Mutations in a minibinder against a tetracyclin repressor-like protein

The target was the tetracyclin repressor-like C-terminal domain-containing protein from Gammaproteobacteria.

Target sequence: MCGEFDDEDLIDEYLFARLLQLASQHGVKLGEAGTHTPQRLSGRAARNSYMTQLFQAGLTRAINDANSLPEGERMDVIAGQAIVFARLAGFLAGQLPPGADTLRPTIEALMEGYSEPVERANKHDHHHHGDHQH

Starting binder sequence: SREEQIELLKEAIRKMVDDSRRAAEEDGMDPKDAAYHMSVVVLIQLTVAGGVGVHLTEEQLKELIPDDDNFETFKEVVKKRA

In silico complex, binder last:
């Protein structure tokens, strides 16, 4: 017979409470929701919109911070920001329930972001030896 | 399984290394710039994987980045950025 409660029935609530404790240790305050925190994420369109908005918010912060620095420091700080975002991704992924498949989607998302700038000037210039598509 | 996750991570890194080789050899990118770019992307991938407990040994990483100059660049990036 199982014990007085089944841990699997409560694991999501427990894991989120633990995440809140860990986030608090990093200085995170609850209750200051931004405009991009919808009441529900119902359906694929709402989820895509939210994820796009979150990506844009992070990128906006990264670019604004870098732009406020001396010219010689900008690309260095952007490289550091990318590492910090990777640490955040690992932190969040590491708090998900066991069996969540987060590694493949994060690899795919990273490669998608890495590939996005490749199509810019080379396509417009007809630059055969300058095409940087993978 | 953990073994499957390790192979998935290795395959992603192989693609990144191959992209760097092609950028230098086919697209005319400075090889050192290609190696630095590759090293940052590989480090990002390893950092995310580490969050879910998937790690590669230095020997596994050397097998994936066999060029000595590129591996040295990767280790330099890890020291600076990690």
């Amino acid at each position: 017979m199982c014990g007085e409660f089944d841990d699997e029935d409560l694991i999501d609530e427990y894991l989120f409470a633990r995440l809140l404790q860990l986030a608090s240790q990093h200085g995170v305050k609850l209750g200051e929701a931004g405009t991009h925190t919808p009441q529900r994420l119902s359906g694929r369109a709402a989820r895509n919109s939210y994820m796009t908005q979150l990506f844009q918010a992070g990128l906006t912060r990264a670019i604004n911070d870098a732009n406020s620095l001396p010219e010689g420091e900008r690309m260095d700080v952007i490289a550091g920001q990318a590492i910090v975002f990777a640490r955040l991704a690992g932190f969040l992924a590491g708090q998900l329930p066991p069996g969540a498949d987060t590694l493949r989607p994060t690899i795919e998302a990273l490669m998608e972001g890495y590939s996005e700038p490749v199509e810019r000037a080379n396509k417009h210039d007809h630059h055969h030896h300058g095409d940087h598509q993978h | 399984s953990r073994e499957e996750q390790i192979e998935l991570l290795k395959e992603a890194i192989r693609k990144m290394v191959d992209d760097s080789r092609r950028a230098a050899e086919e697209d005319g990118m400075d090889p050192k710039d290609a190696a630095y770019h590759m090293s940052v992307v590989v480090l990002i991938q390893l950092t995310v994987a580490g969050g879910v407990g998937v790690h590669l040994t230095e020997e596994q990483l050397k097998e994936l980045i066999p060029d000595d100059d590129n591996f040295e660049t990767f280790k330099e990036v890890v020291k600076k950025r990690a």

All structures and binding outcomes described here are computational predictions, and none comes from an assay.

The first design introduced Q45W into helix 2 of the starting binder, which served as the parent sequence, and predicted binding was essentially unaltered. A polar amide became a large aromatic ring, but neither binder could be placed reliably on the target, so there were no contacts to compare. The mutation was not kept.

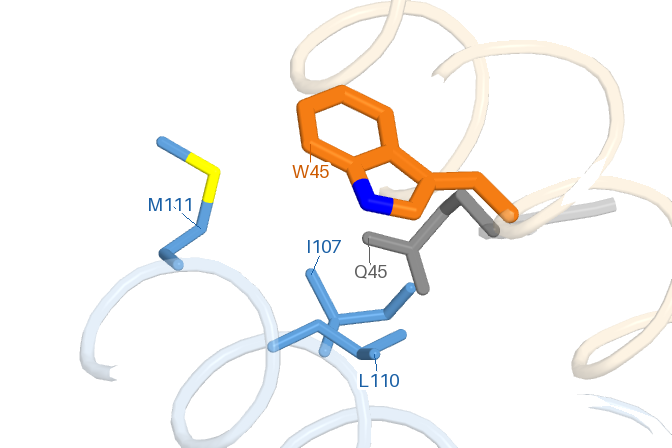
Q45W near target Ile107, Leu110 and Met111, with the old side chain in gray, the new one in orange and target residues in blue. The close-ups each come from a single predicted structure, whose polar contacts are dashed; the text counts only contacts that most of the models share.

The next design carried R81P in helix 4, and predicted affinity worsened. Neither version had a dependable binding mode. Proline lacks the backbone hydrogen used in helical bonding and offers little reach, either of which could have mattered.

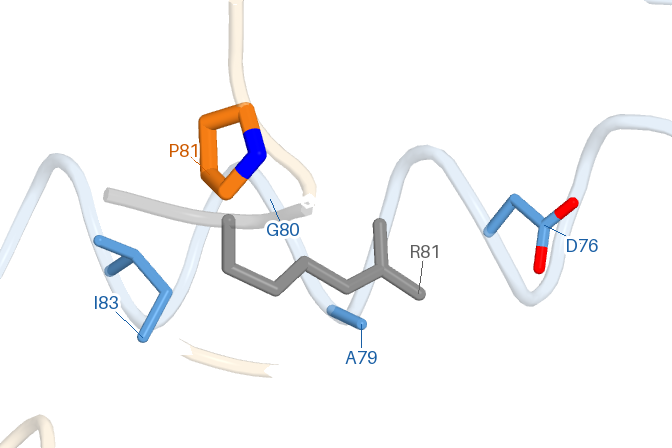
R81P beside target Asp76, Ala79, Gly80 and Ile83.

With Q5K in helix 1, modelled binding was about the same as for the parent sequence. The added positive charge left the binder's placement uncertain, and Gln5 was retained.

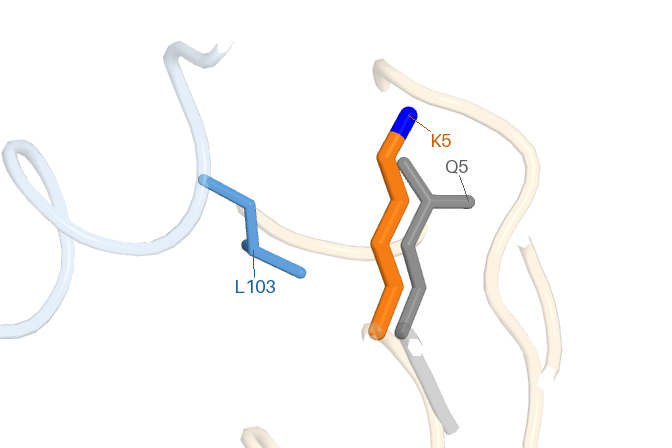
Q5K shown with target Leu103.

Together, Q5A, L8M and D19L in helix 1 produced weaker predicted binding. The design lost two polar side chains and exchanged a branched hydrophobic one for a more flexible one. No trustworthy contacts explained the decline, and no single mutation could be blamed.

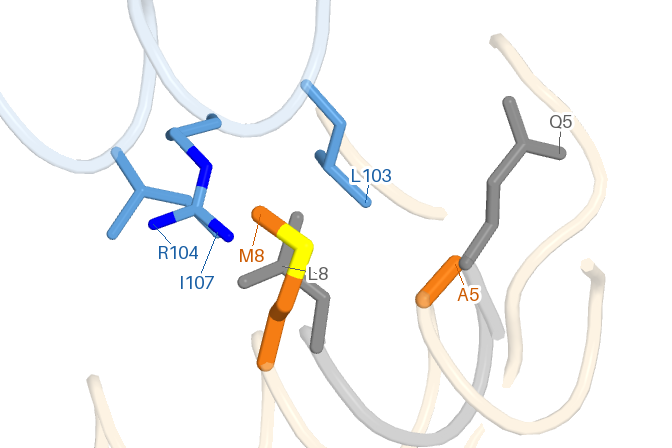
L8M and Q5A near target Leu103, Arg104 and Ile107.

The effect of T47L, in helix 2, was computed to be unfavorable for binding. Leucine is bulkier than threonine and lacks its hydroxyl, so the position may prefer a small or polar residue, although both complexes were too uncertain to show why.

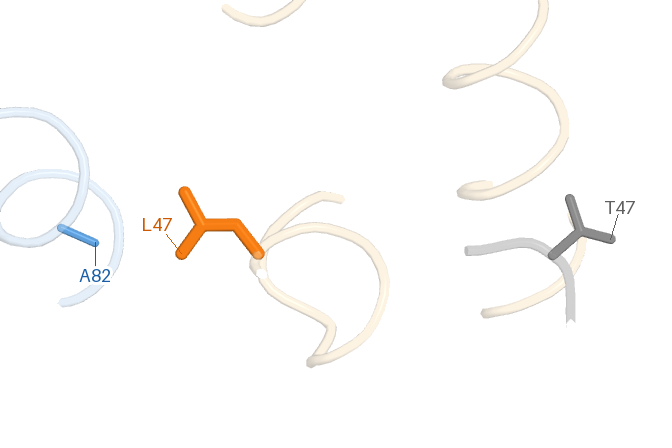
T47L near target Ala82, with the old binder laid onto the new pose.

Following I44L, A49L and G51Q, all in helix 2, the complex showed impaired predicted binding. One side chain changed shape and two positions gained bulk, but their effects could not be separated or traced to contacts. The starting binder remained the parent sequence.

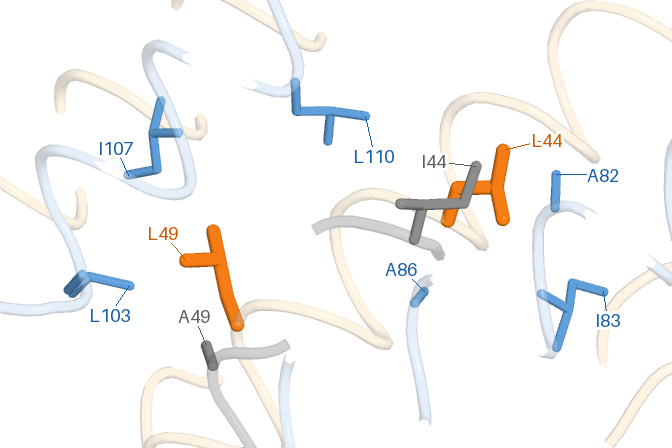
I44L and A49L among target Ala82, Ile83, Ala86, Leu103, Ile107 and Leu110.

Swapped into helix 2 of the parent sequence, V48I boosted predicted binding. The binder now took up a well-defined position, with its Ile48 resting against target Ala86, Ala89 and Thr106. Isoleucine keeps the branching of valine and adds one carbon, which plausibly filled the space left by these small target side chains. This design became the parent sequence.

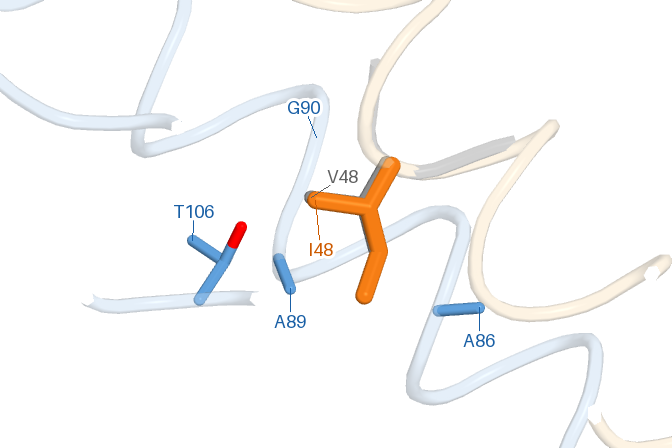
V48I beside target Ala86, Ala89, Gly90 and Thr106.

The same position then received I48L, and predicted affinity fell. Where isoleucine had met target Ala86, Ala89 and Thr106, leucine gave no reliable arrangement. The two are equal in size, but leucine branches farther from the backbone. Taken with the valine result, this suggested that both length and branch position mattered.

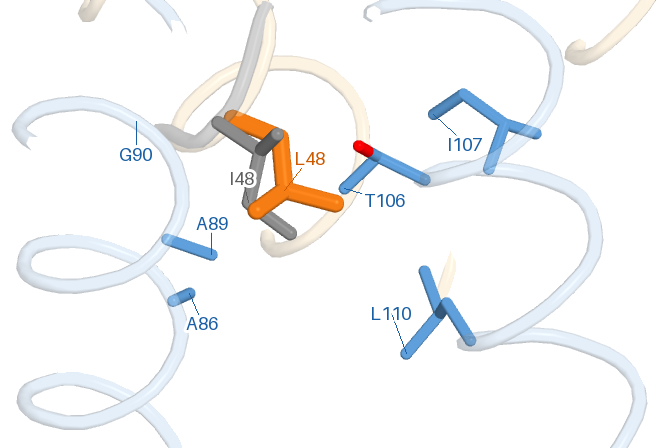
I48L among target Ala86, Ala89, Gly90, Thr106, Ile107 and Leu110.

With L8K in helix 1 and Y36N and I48V in helix 2, modelled binding was far weaker than for the parent sequence, and the binding mode was lost. Binder Leu8 had lain against target Leu103, Arg104 and Ile107, whereas binder Tyr36 had only grazed target Ala79. Lysine would probably suit a greasy patch beside an arginine poorly, but the design also undid the favorable Ile48, so the cost could not be apportioned.

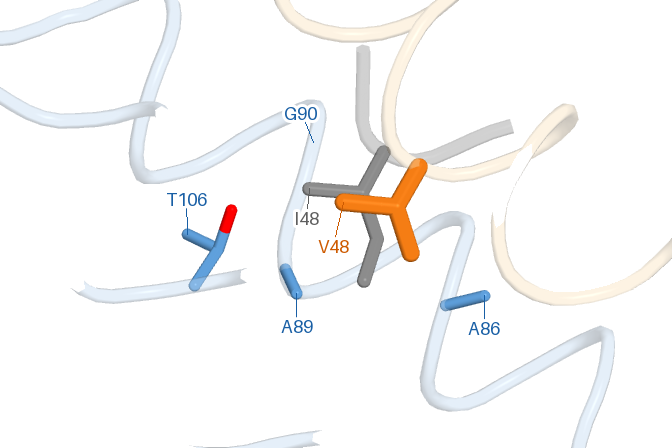
I48V near target Ala86, Ala89, Gly90 and Thr106, with the variant laid onto the earlier design's pose.

Combining L9E and D27N in helix 1 with L43R in helix 2 gave much weaker predicted binding and no settled complex. In the parent sequence, Leu9 had brushed target Ile107, Asp27 had made no lasting contact, and Leu43 had leaned on target Ile83. Placing charges beside two isoleucines was a likely penalty, though neither mutation was tested alone.

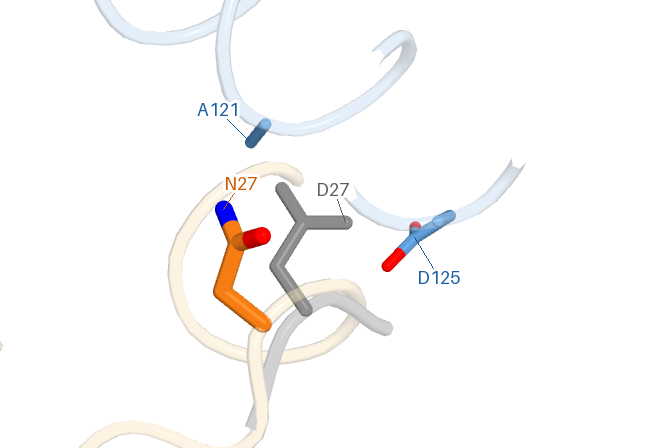
D27N with target Ala121 and Asp125, the variant superimposed on the earlier design's pose.

V41A, in helix 2, was strongly unfavorable for computed binding. Binder Val41 had sat against target Tyr114, and the alanine design could not be positioned with confidence. Removing two methyl groups probably took away hydrophobic support for the tyrosine ring.

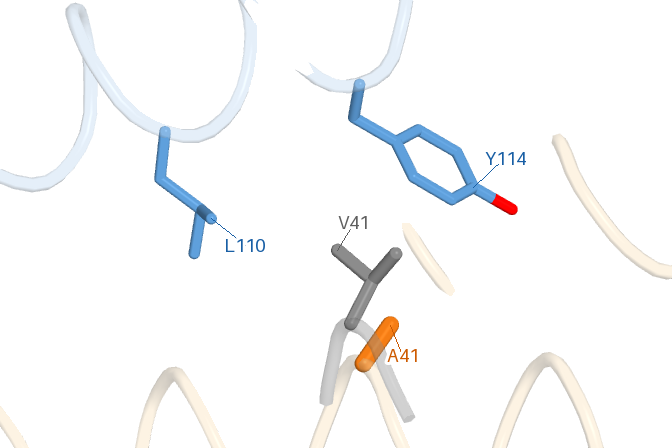
V41A beside target Leu110 and Tyr114.

After A12V in helix 1 and I48V and A49I in helix 2, predicted binding was severely impaired and the complex became ill defined. Binder Ala12 had contacted target Ile107, and binder Ala49 had just reached target Leu103. Enlarging both did not compensate for shortening Ile48, and whether it did harm of its own remained unresolved.

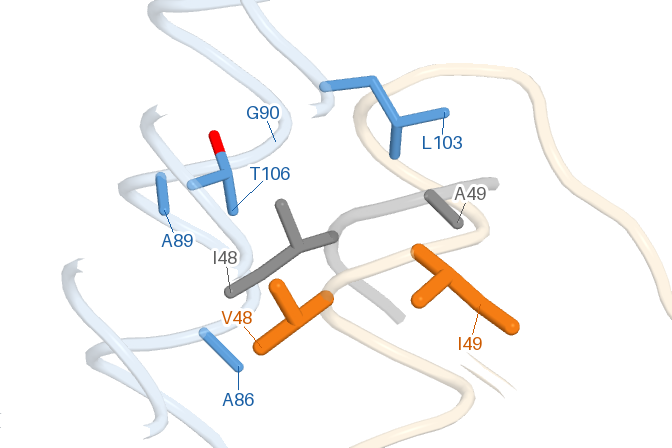
I48V and A49I near target Ala86, Ala89, Gly90, Leu103 and Thr106.

Introduced into helix 2 of the parent sequence, I44F greatly impaired predicted binding. Binder Ile44 had fitted among target Ala82, Ala86 and Leu110, whereas phenylalanine left no dependable fit. A surface lined with alanines lets a helix approach closely, and a rigid ring may have held the two proteins apart.

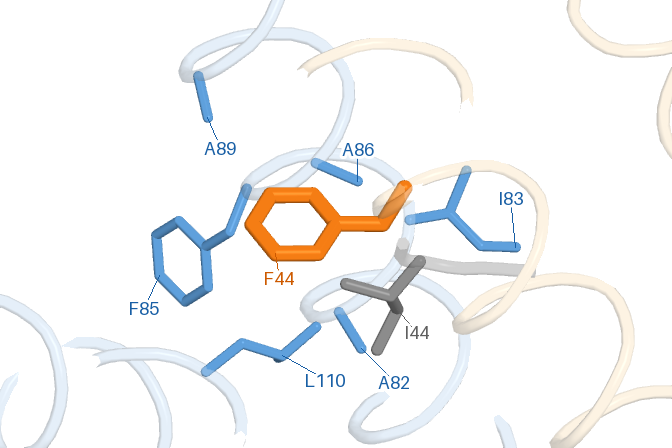
I44F among target Ala82, Ile83, Phe85, Ala86, Ala89 and Leu110.

Another design combined A12L, D19Y and D27W in helix 1, and predicted affinity was roughly maintained. Binder Leu12 touched target Ile107 as alanine had, while binder Trp27 found no steady partner. Binder Tyr19 lay against target Tyr114, where aspartate had only skimmed that residue and target Met111. Elsewhere, binder Met16 and Ile44 gained contacts with target Tyr114 and Ile83, respectively, while binder Leu8, Gln45 and Ile48 lost theirs with target Ile107, Leu110 and Ala89. Gains and losses may have cancelled, and the mutations were not kept.

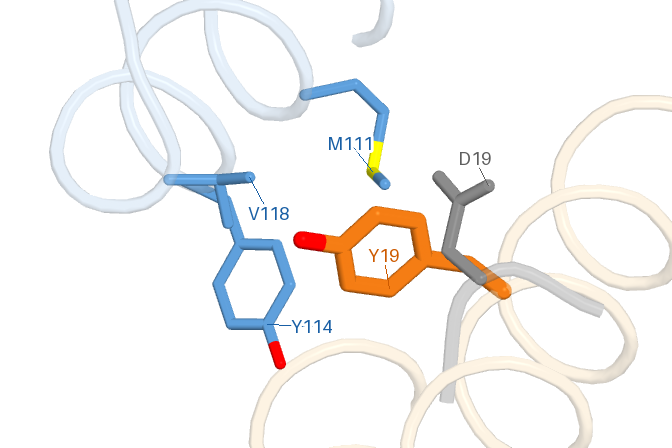
D19Y near target Met111, Tyr114 and Val118.

With V52G in helix 2, binding was predicted to be far weaker than for the parent sequence. Binder Val52 had covered target Ala93, and the glycine design had no clear placement. Glycine removes the side chain and loosens a helix, so both packing and local structure may have suffered.

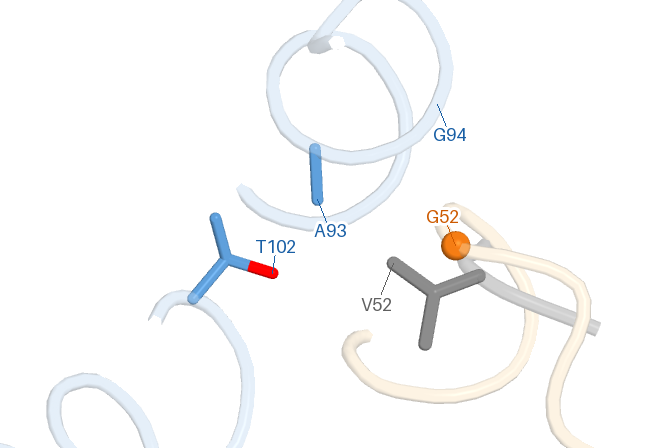
V52G beside target Ala93, Gly94 and Thr102.

M16V, in helix 1, produced tighter predicted binding. Methionine had contacted target Met111, while valine met both Met111 and Tyr114. Binder Asp19 also gained a hydrogen bond to target Tyr114, and binder Ile44 reached target Ile83. Binder Ala12 shifted from target Ile107 to Met111, and binder Gln45 lost its contact with target Ile107. The shorter side chain may have let helix 1 settle more snugly around the tyrosine. This design, carrying V48I and M16V, became the parent sequence.

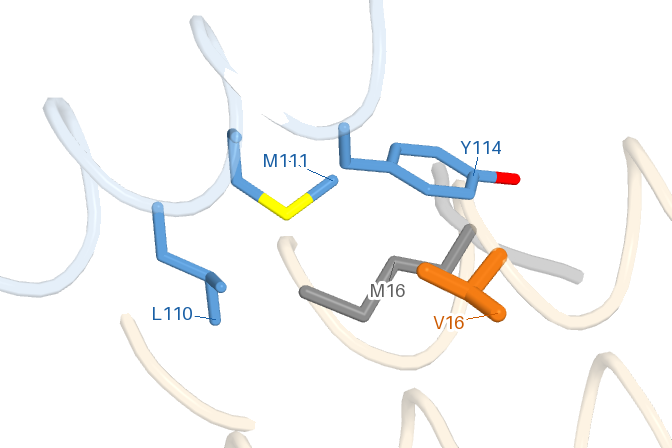
M16V near target Leu110, Met111 and Tyr114.

The joint effect of D19Y in helix 1, V40M in helix 2 and R81N in helix 4 was highly unfavorable for modelled binding, leaving no reliable complex. Binder Asp19 had hydrogen-bonded to target Tyr114, and binder Val40 had lightly touched target Ile83. Binder Arg81 had formed a salt bridge with target Asp76, hydrogen-bonded to its backbone and lain along target Ala79 and Ile83. Asparagine is uncharged and probably too short to span that surface, but the other mutations could also have contributed. D19Y had been tolerated earlier, though among different mutations and before the Asp19 hydrogen bond appeared.

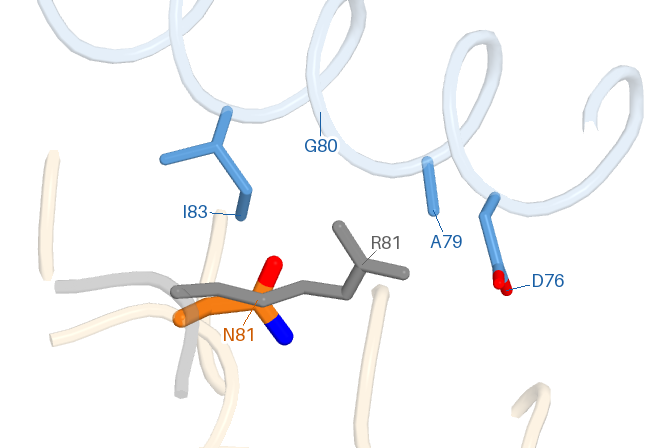
R81N beside target Asp76, Ala79, Gly80 and Ile83.

Following I44A and T47S in helix 2 and R81F in helix 4, the complex showed greatly improved predicted binding. Binder Ile44 had contacted target Ala82, Ile83, Ala86 and Leu110, of which alanine kept only Leu110. Binder Ser47, like threonine, met target Ala86 and Arg87. Binder Phe81 gave up arginine's polar bonds to target Asp76 and lay across target Ala79, Gly80 and Ile83, where the glycine leaves room for a flat ring. Binder Tyr36 gained a hydrogen bond to target Asp76, and both it and binder Val40 now pressed against target Ala79, while binder Ala12 lost touch with target Met111. Smaller side chains may have let helix 2 draw closer as the ring covered a nonpolar patch, but no mutation could be credited alone. All three were kept.

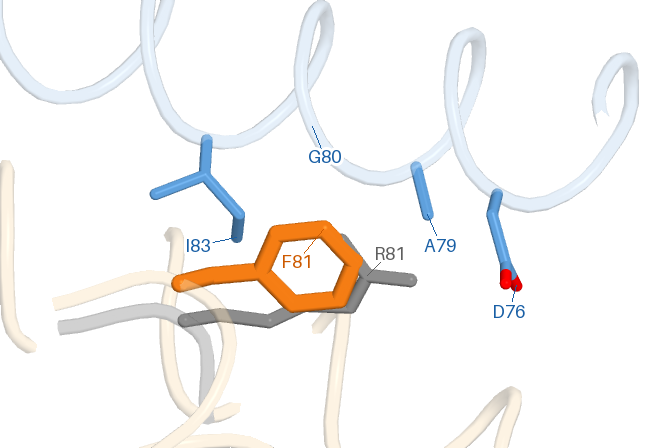
R81F beside target Asp76, Ala79, Gly80 and Ile83.

This design was the best overall, with far stronger predicted binding than the starting binder. It carried M16V, I44A, T47S, V48I and R81F.

Final binder sequence: SREEQIELLKEAIRKVVDDSRRAAEEDGMDPKDAAYHMSVVVLAQLSIAGGVGVHLTEEQLKELIPDDDNFETFKEVVKKFA

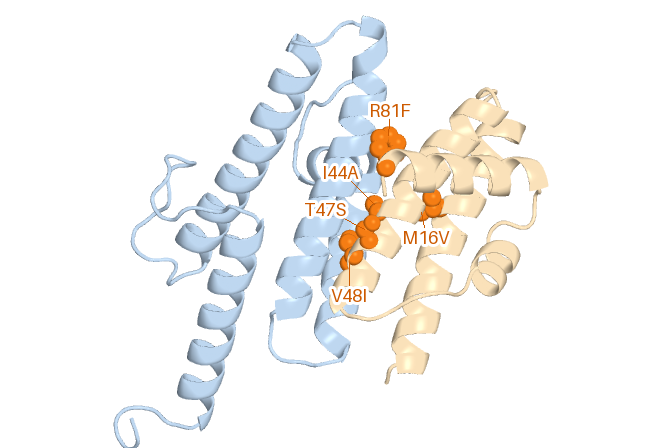
The whole final complex, with the target in pale blue, the binder in pale orange and side chains that differ from the start as orange spheres.

The predictions favored a binder that met the target's largely nonpolar helices with side chains of closely matched size. Binder helix 2 carried the center of the interface. Position 48 did best as isoleucine, ahead of valine and leucine, and finally contacted target Ala86, Thr106, Ile107 and Leu110. Binder positions 41 and 52 favored keeping valine against target Tyr114 and Ala93, and binder Leu43 supplied hydrophobic contact with target Ile83. Small residues at binder positions 44 and 47 were favored in combination with an aromatic ring at 81.

On binder helix 1, the predictions favored a compact valine at 16 against target Met111 and Tyr114, with binder Leu8 retained against target Leu103, Arg104 and Ile107. Polar contacts accompanied this packing, with hydrogen bonds from binder Asp19 to target Tyr114 and from binder Tyr36 to target Asp76, and a salt bridge from binder Lys80 to that same aspartate.

The predictions disfavored phenylalanine at binder position 44, leucine at 47, proline at 81 and trimming the valines at 41 or 52. Charges in place of binder Leu8, Leu9 or Leu43 also appeared unwelcome, although that evidence came only from combined mutations. Added hydrophobic bulk was no general route to stronger predicted binding, which seemed to depend on the fit at each position.